# Tuning a nanobody against ribosomal protein L21

Our target is 50S ribosomal protein L21 from Saprospira, a component of the large ribosomal subunit, though our sequence may cover just one domain. The site is largely helical, with acidic side chains interspersed among alanines, leucines and an isoleucine.

Here is the target: MFKKAKKMIKKDLQKRYEKMEDLFQKFEHRVYGHLEDRLESLESRIDELSDVLNRRLDQLAEQQAPQEEEAAQEETNPSPEEEAPAQDDLCQIKGIGKVMAEQLAAAGIHRFEQLAELGPEDIKALDLEISGFQNRLERYNWQEQAQQFIAES

And here is our starting binder, a nanobody of 125 residues: QVQLVESGGGVVQTGDSLMLSCTVSGHAFFLWAYGWFRQTPRKQREFVAAINKNGDKTIYGNSVKGRFTVSRDNAKNMVYLRMNSLKPEDTAVYFCAVGKTLNSISVSPSDYDYWGQGTQVTVSS

A model of the two together, with the target as the first chain:
Amino acid sequence: MFKKAKKMIKKDLQKRYEKMEDLFQKFEHRVYGHLEDRLESLESRIDELSDVLNRRLDQLAEQQAPQEEEAAQEETNPSPEEEAPAQDDLCQIKGIGKVMAEQLAAAGIHRFEQLAELGPEDIKALDLEISGFQNRLERYNWQEQAQQFIAES
Amino acid sequence: QVQLVESGGGVVQTGDSLMLSCTVSGHAFFLWAYGWFRQTPRKQREFVAAINKNGDKTIYGNSVKGRFTVSRDNAKNMVYLRMNSLKPEDTAVYFCAVGKTLNSISVSPSDYDYWGQGTQVTVSS
Repeated sequence: MFKKAKKMIKKDLQKRYEKMEDLFQKFEHRVYGHLEDRLESLESRIDELSDVLNRRLDQLAEQQAPQEEEAAQEETNPSPEEEAPAQDDLCQIKGIGKVMAEQLAAAGIHRFEQLAELGPEDIKALDLEISGFQNRLERYNWQEQAQQFIAES
Repeated sequence: QVQLVESGGGVVQTGDSLMLSCTVSGHAFFLWAYGWFRQTPRKQREFVAAINKNGDKTIYGNSVKGRFTVSRDNAKNMVYLRMNSLKPEDTAVYFCAVGKTLNSISVSPSDYDYWGQGTQVTVSS
């Protein structure tokens, strides 16, 4: 009788918990994503006493290596050795389309070697950010394909 | 299995410089952000520095800002901490750590999953 009421309360609490967890995860990703994209995160005026106490120089350039600020790159000849990251066409891998390849590139995966070296923790973390990543990686054996391309080059 | 191994610690004099290294394995190093922390026997683990995956964003604890520099070498799977103008207050065990989520830098130790065993730095007055 009130067992049914107890079950309803548990369901409602579980639903609220799941919503709170989802909101927290979205908030965390949005805040840190904006920080990285806009280079203005470091003065995050979080009300956390301990964290906000650690204010750094307000200059975003100082938080980043100065080389990024000077990475205007016009001053250095495009010598291949400087920062010519070889990029592979990941779309050659069966199961990787243009959209997925762009998402991988945004995560920093540009070469077959990088895809082949992913471990379980890396795959789990990427799956949180790229919908369908783990499922497709396993279904199409992307890492095995990447290793074959590496061996052929 | 993710492993982090710190090295480069030692005994130095006030005003000296020292560079710590953290070698990371079992992990696609280039995807992750890393942090440096330090601990003395009577204190909680203190944030020292953090660096994002590309190395273009760094943050520092107030007590080390301007003296310490964090950097990384994605080709060698290494994170570095260059410590200049060392003071006796910098005496501690230094730890490197990797975050719980991709490319996330944080001042809080609770946001890091894997830690090295630490390397001792002792600064004599």

Numbering runs sequentially along each chain, without an antibody scheme. Every structure and binding effect here is inferred by computation, and none has been observed experimentally.

At the start, the binder's CDR1 loop lies across the target from Gly108 to Leu126. CDR2 reaches target Ala107, while CDR3 meets the helix running from Glu121 to Glu129. Each mutant is built on the running best and compared with it.

## Aromatic side chains in CDR3 and CDR1

We begin with binder Tyr114 to Phe, in CDR3, and predicted binding is unchanged. The tyrosine hydrogen-bonds to target Glu121. Phenylalanine lacks the hydroxyl and rests against that glutamate instead, with the binder in a different pose. The hydrogen bond therefore seems dispensable, and we stay with the starting design.

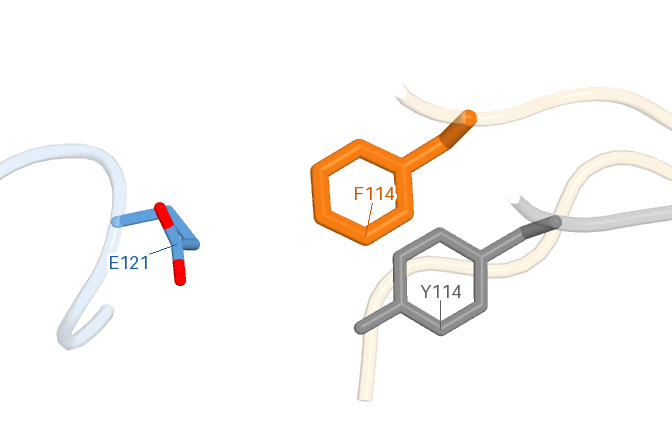
Binder Tyr114 to Phe beside target Glu121, with the old side chain gray, the new one orange and the target blue. Only one of the repeated predictions is pictured each time, with dashes for its possible hydrogen bonds; the text follows the consensus of the predictions, so the two can differ.

Next come binder Phe30 to Trp, in CDR1, and Lys57 to Met, in CDR2, and the modelled interface improves. Phe30 lies against target Gly108, Ile109, Gln114 and Glu117. In a new pose, tryptophan covers Ile109, Gln114 and Leu118 and hydrogen-bonds to Glu117. An indole suits such a mixed patch, offering both a broad nonpolar face and an NH donor.

Meanwhile, Lys57 only grazes target Glu36, and the methionine finds no lasting partner. The contacts point toward the tryptophan, but we cannot separate the swaps. Both enter the running best.

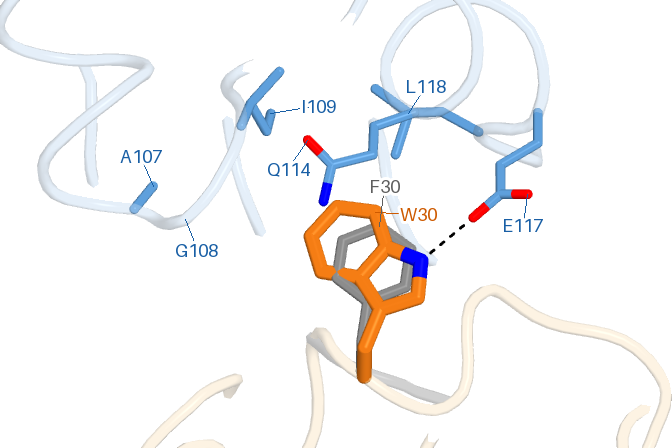
Binder Phe30 to Trp among target Ile109, Gln114, Glu117 and Leu118, with the old binder overlaid on the new pose.

## CDR3 along the target helix

With binder Thr101 to Ser, predicted binding stays about the same. The pose shifts, but neither residue holds a contact with the target, so the lost methyl group presumably has little to do there. We keep threonine.

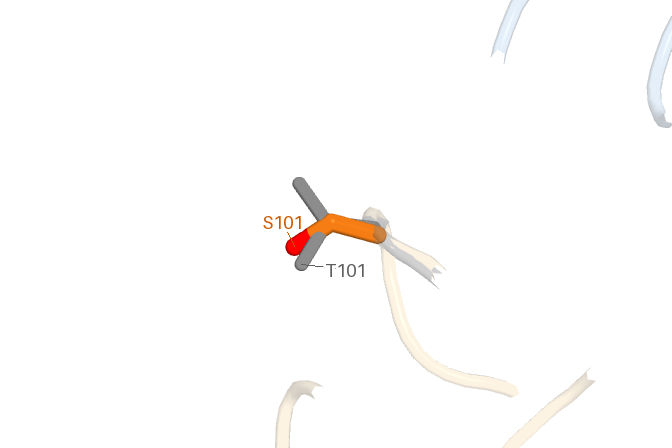
Binder Thr101 to Ser, with no target residue near enough to show.

Next door we try binder Leu102 to Ile, and the modelled interface holds level. Leucine spans target Ala125, Leu126 and Glu129, whereas isoleucine, which branches closer to the backbone, retains only Glu129. The contacts don't explain why that loss costs so little. Leucine stays.

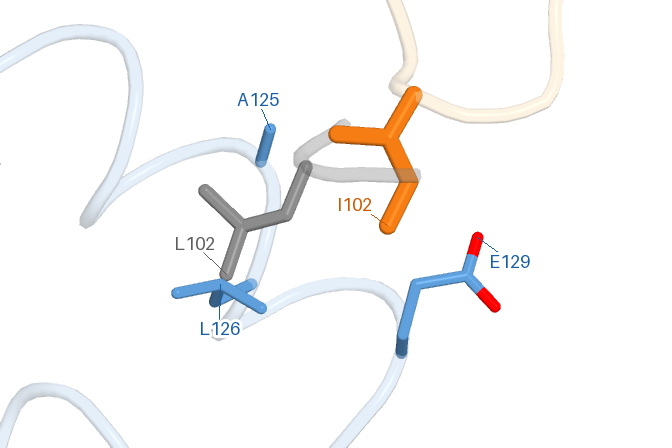
Binder Leu102 to Ile beside target Ala125, Leu126 and Glu129.

## Around target Ala107, Glu121 and Asp122

Now take binder Trp32 to Tyr, in CDR1, with Lys53 to Arg, in CDR2. This mutant is far less likely to bind, by the model. In the running best, Trp32 sits against target Glu121 and Ala125 and hydrogen-bonds to Asp122, while Lys53 bonds to the backbone of target Ala107.

The mutant cannot be placed reliably, so we have no new contacts to read. Both swaps change the reach and direction of a hydrogen-bond donor, and either could be responsible. We take neither.

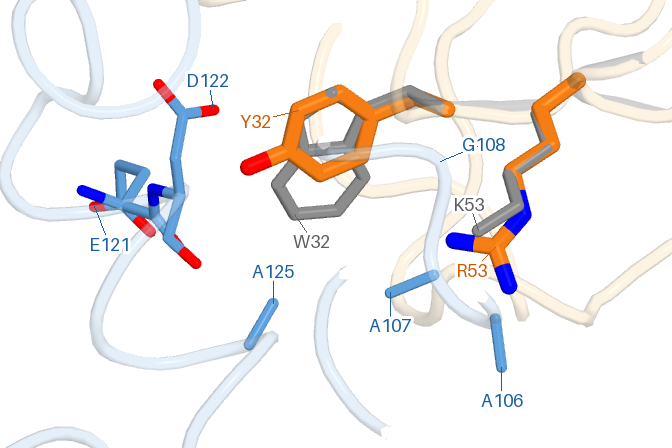
Binder Trp32 to Tyr and Lys53 to Arg, shown with target Ala107, Glu121, Asp122 and Ala125.

Back in CDR3, we swap binder Tyr114 to Trp, and predicted binding is improved. By now the tyrosine only brushes target Glu121, whereas tryptophan settles against it as the pose adjusts. Glutamate has a nonpolar stem beneath its charge, and the larger ring may reach that surface more easily. Trp114 joins the running best.

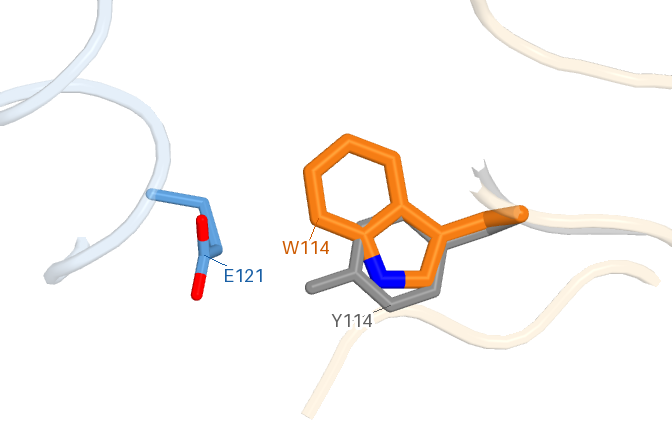
Binder Tyr114 to Trp beside target Glu121, with the old binder overlaid on the new pose.

When we pair binder Leu31 to Arg, in CDR1, with Lys53 to Ile, the modelled interface deteriorates sharply. Leu31 normally nestles against target Asp122 and Leu126, and this mutant has no dependable pose. You might expect arginine to suit an acidic target, but here it would bring a long, charged chain beside a leucine. Isoleucine, for its part, cannot supply lysine's side-chain hydrogen bond to target Ala107. Either explanation is plausible, and both swaps are dropped.

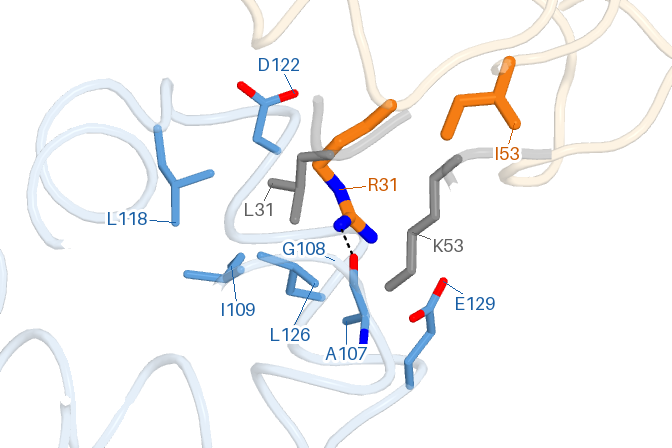
Binder Leu31 to Arg and Lys53 to Ile, shown with target Ala107, Asp122 and Leu126.

Our next mutant combines binder Trp32 to Tyr with Asn103 to Ser, in CDR3, and predicted binding is greatly reduced. Yet the tyrosine hydrogen-bonds to both the side chain and backbone of target Asp122, and lies against that residue and Ala125. Serine, like asparagine, merely skims target Glu129.

These contacts don't account for the drop. Since both mutants carrying Tyr32 fare badly, we may suspect that the indole matters, although that swap is never tested alone. The running best stands.

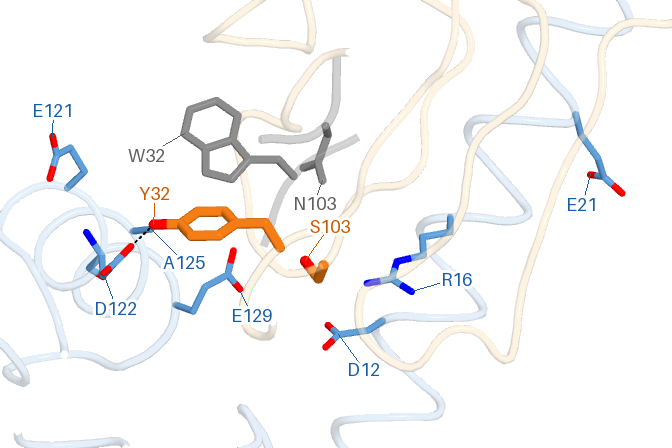
Binder Trp32 to Tyr and Asn103 to Ser, shown with target Asp122, Ala125 and Glu129.

Binder Asp113 to Leu, in CDR3, leaves predicted binding unchanged. Removing a negative charge might seem useful against so acidic a site, but neither side chain engages the target steadily, which probably explains the indifference. We retain aspartate.

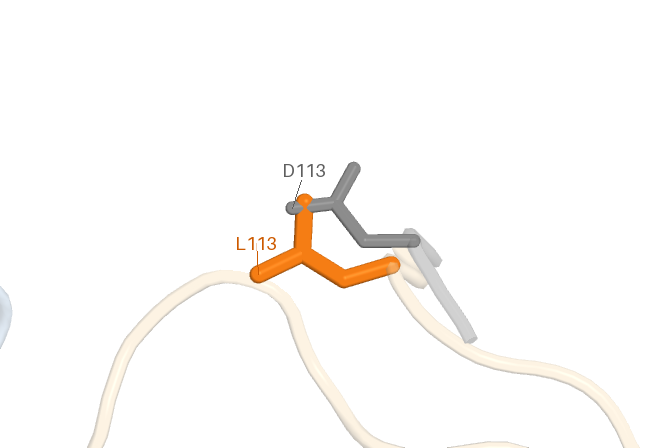
Binder Asp113 to Leu, with the old binder overlaid on the new pose and no target residue close enough to draw.

## Along CDR1 and CDR2

Consider binder Leu31 to Tyr. By the model, this mutant is much less likely to bind. Where leucine fits against target Asp122 and Leu126, tyrosine leaves us without a trustworthy pose. This time a single swap is responsible. A reasonable inference, which also fits the arginine mutant, is that this spot favors a compact nonpolar side chain over a larger, more polar one. Leucine remains.

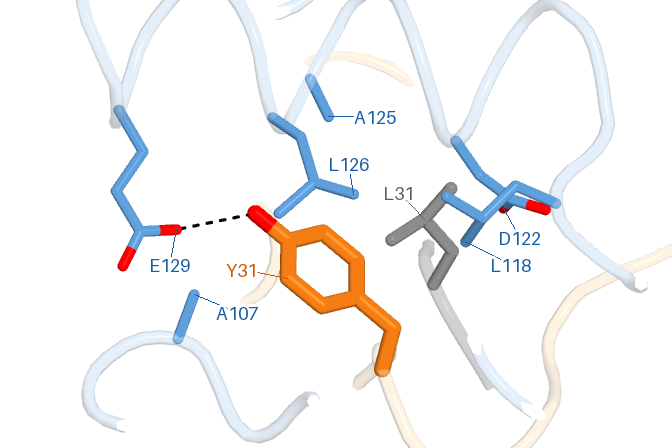
Binder Leu31 to Tyr, shown with target Leu118, Asp122, Ala125 and Leu126.

In CDR2 we swap binder Asn54 to Arg, and the modelled interface is no better or worse. Neither residue has a consistent target contact in this comparison, so the added positive charge apparently finds no acidic partner. We leave asparagine in place.

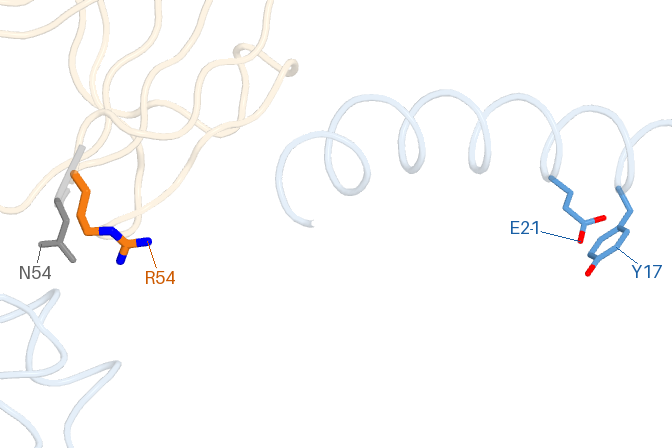
Binder Asn54 to Arg, shown with target Tyr17 and Glu21.

In CDR1 we swap binder His27 to Leu, and the modelled interface improves. Histidine hardly reaches target Asp122, while leucine lies against Glu121, plausibly using the glutamate's nonpolar stem. The pose also shifts, bringing binder Met57 against target Tyr32, so some of the benefit may arise away from the swap. We carry Leu27 forward.

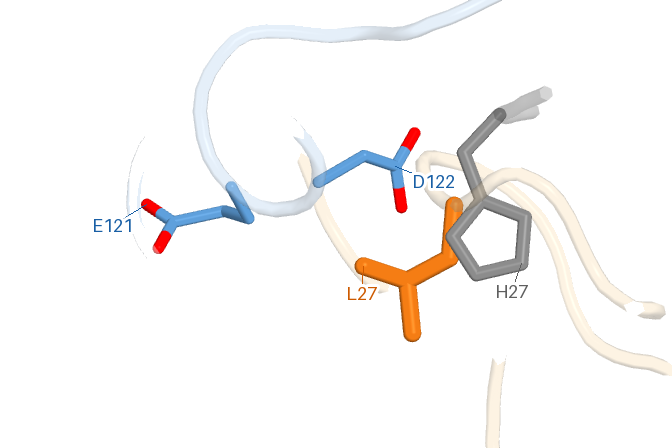
Binder His27 to Leu beside target Glu121 and Asp122.

## CDR3 near target Glu121 and Glu129

Now we combine binder Asp113 to Leu with Trp114 to Tyr, and predicted binding is essentially unchanged. The tyrosine keeps tryptophan's contact with target Glu121 and adds a hydrogen bond to it, while Leu113 just brushes the same residue. Binder Met57 moves from target Tyr32 to Arg38. Tryptophan's earlier advantage thus seems to depend on its surroundings, which now include Leu27 and Leu113. We keep the running best.

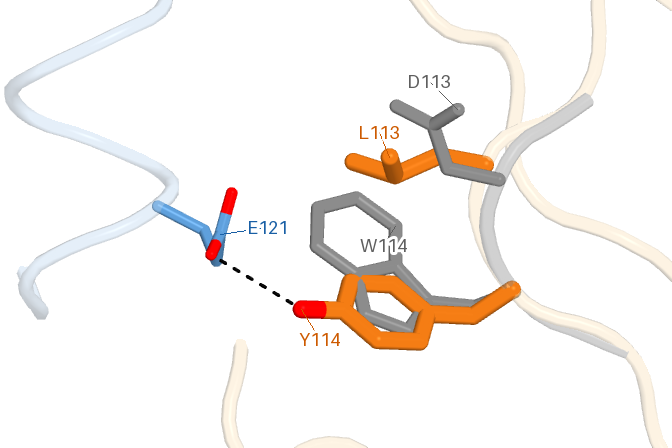
Binder Asp113 to Leu and Trp114 to Tyr near target Glu121, with the old binder overlaid on the new pose.

Binder Asn103 to Met together with Ile105 to Val gives a mutant about as likely to bind, by the model. Asn103 has no stable partner here, and methionine makes only glancing contact with target Glu129. Ile105's backbone hydrogen bond to target His29 disappears, as do the contacts of binder Val2 with target Glu121 and binder Met57 with target Tyr32. Those contacts may be secondary, or offset by the shift in pose. Neither swap is adopted.

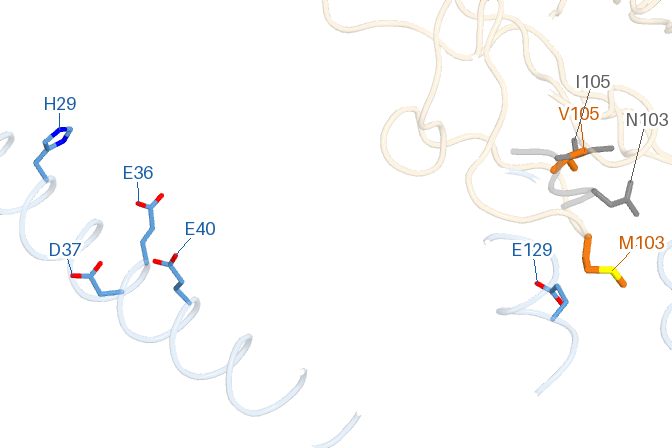
Binder Asn103 to Met and Ile105 to Val, shown with target His29, Glu36, Glu40 and Glu129.

With binder Asn103 to Leu, predicted binding is also unchanged. Unlike asparagine, leucine leans on target Glu129 and adds a backbone hydrogen bond to it. But the whole pose differs, so a local gain may be balanced elsewhere. Asparagine stays.

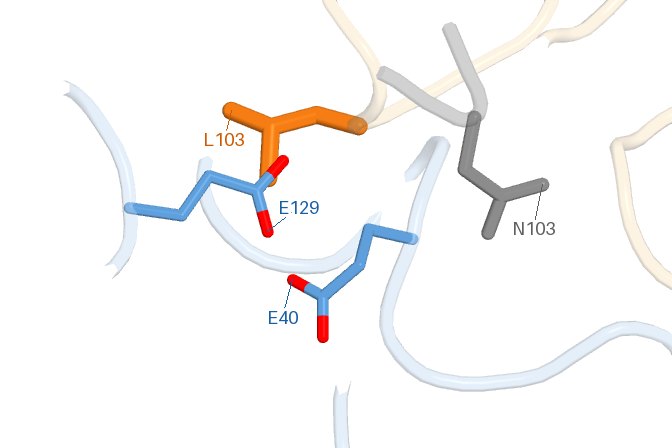
Binder Asn103 to Leu near target Glu40 and Glu129, with the old binder overlaid on the new pose.

## The whole interface

The overall best carries His27 to Leu, Phe30 to Trp, Lys57 to Met and Tyr114 to Trp. Its predicted binding is greatly improved over the start, and its interface is modelled with confidence.

Here is its sequence: QVQLVESGGGVVQTGDSLMLSCTVSGLAFWLWAYGWFRQTPRKQREFVAAINKNGDMTIYGNSVKGRFTVSRDNAKNMVYLRMNSLKPEDTAVYFCAVGKTLNSISVSPSDYDWWGQGTQVTVSS

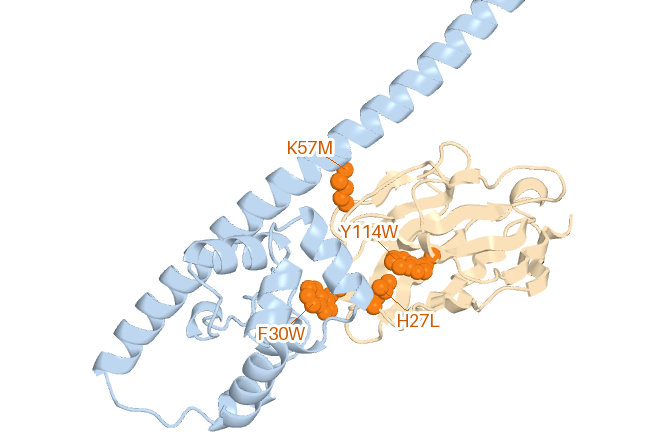
The final complex, with the target pale blue, the binder pale orange and side chains that differ from the start as orange spheres.

So what does this target want? The predictions favor an interface centered on CDR1. Binder Trp30 covers target Ile109 and Leu118 while bonding to Glu117, a compact Leu31 meets target Asp122 and Leu126, and binder Trp32 and the Ala28 backbone both bond to Asp122. Against target Glu121, they favor nonpolar surface from binder Leu27 and an aromatic ring at position 114, where tryptophan's edge depends on context.

In CDR2, the favored design keeps Lys53 as a donor to the target's Ala107 backbone and places Met57 against target Tyr32 and Glu36, though neither binder position is tested alone. Positions 101, 102 and 113 in CDR3, and 54 in CDR2, tolerate the swaps tried without gaining from them.

The predictions argue against a large, polar side chain at binder position 31 and, less certainly, against replacing Trp32 or Lys53, even with close relatives. Acidic as this site is, they give no support to simply adding positive charge, and favor well-fitted nonpolar surface with well-placed hydrogen-bond donors.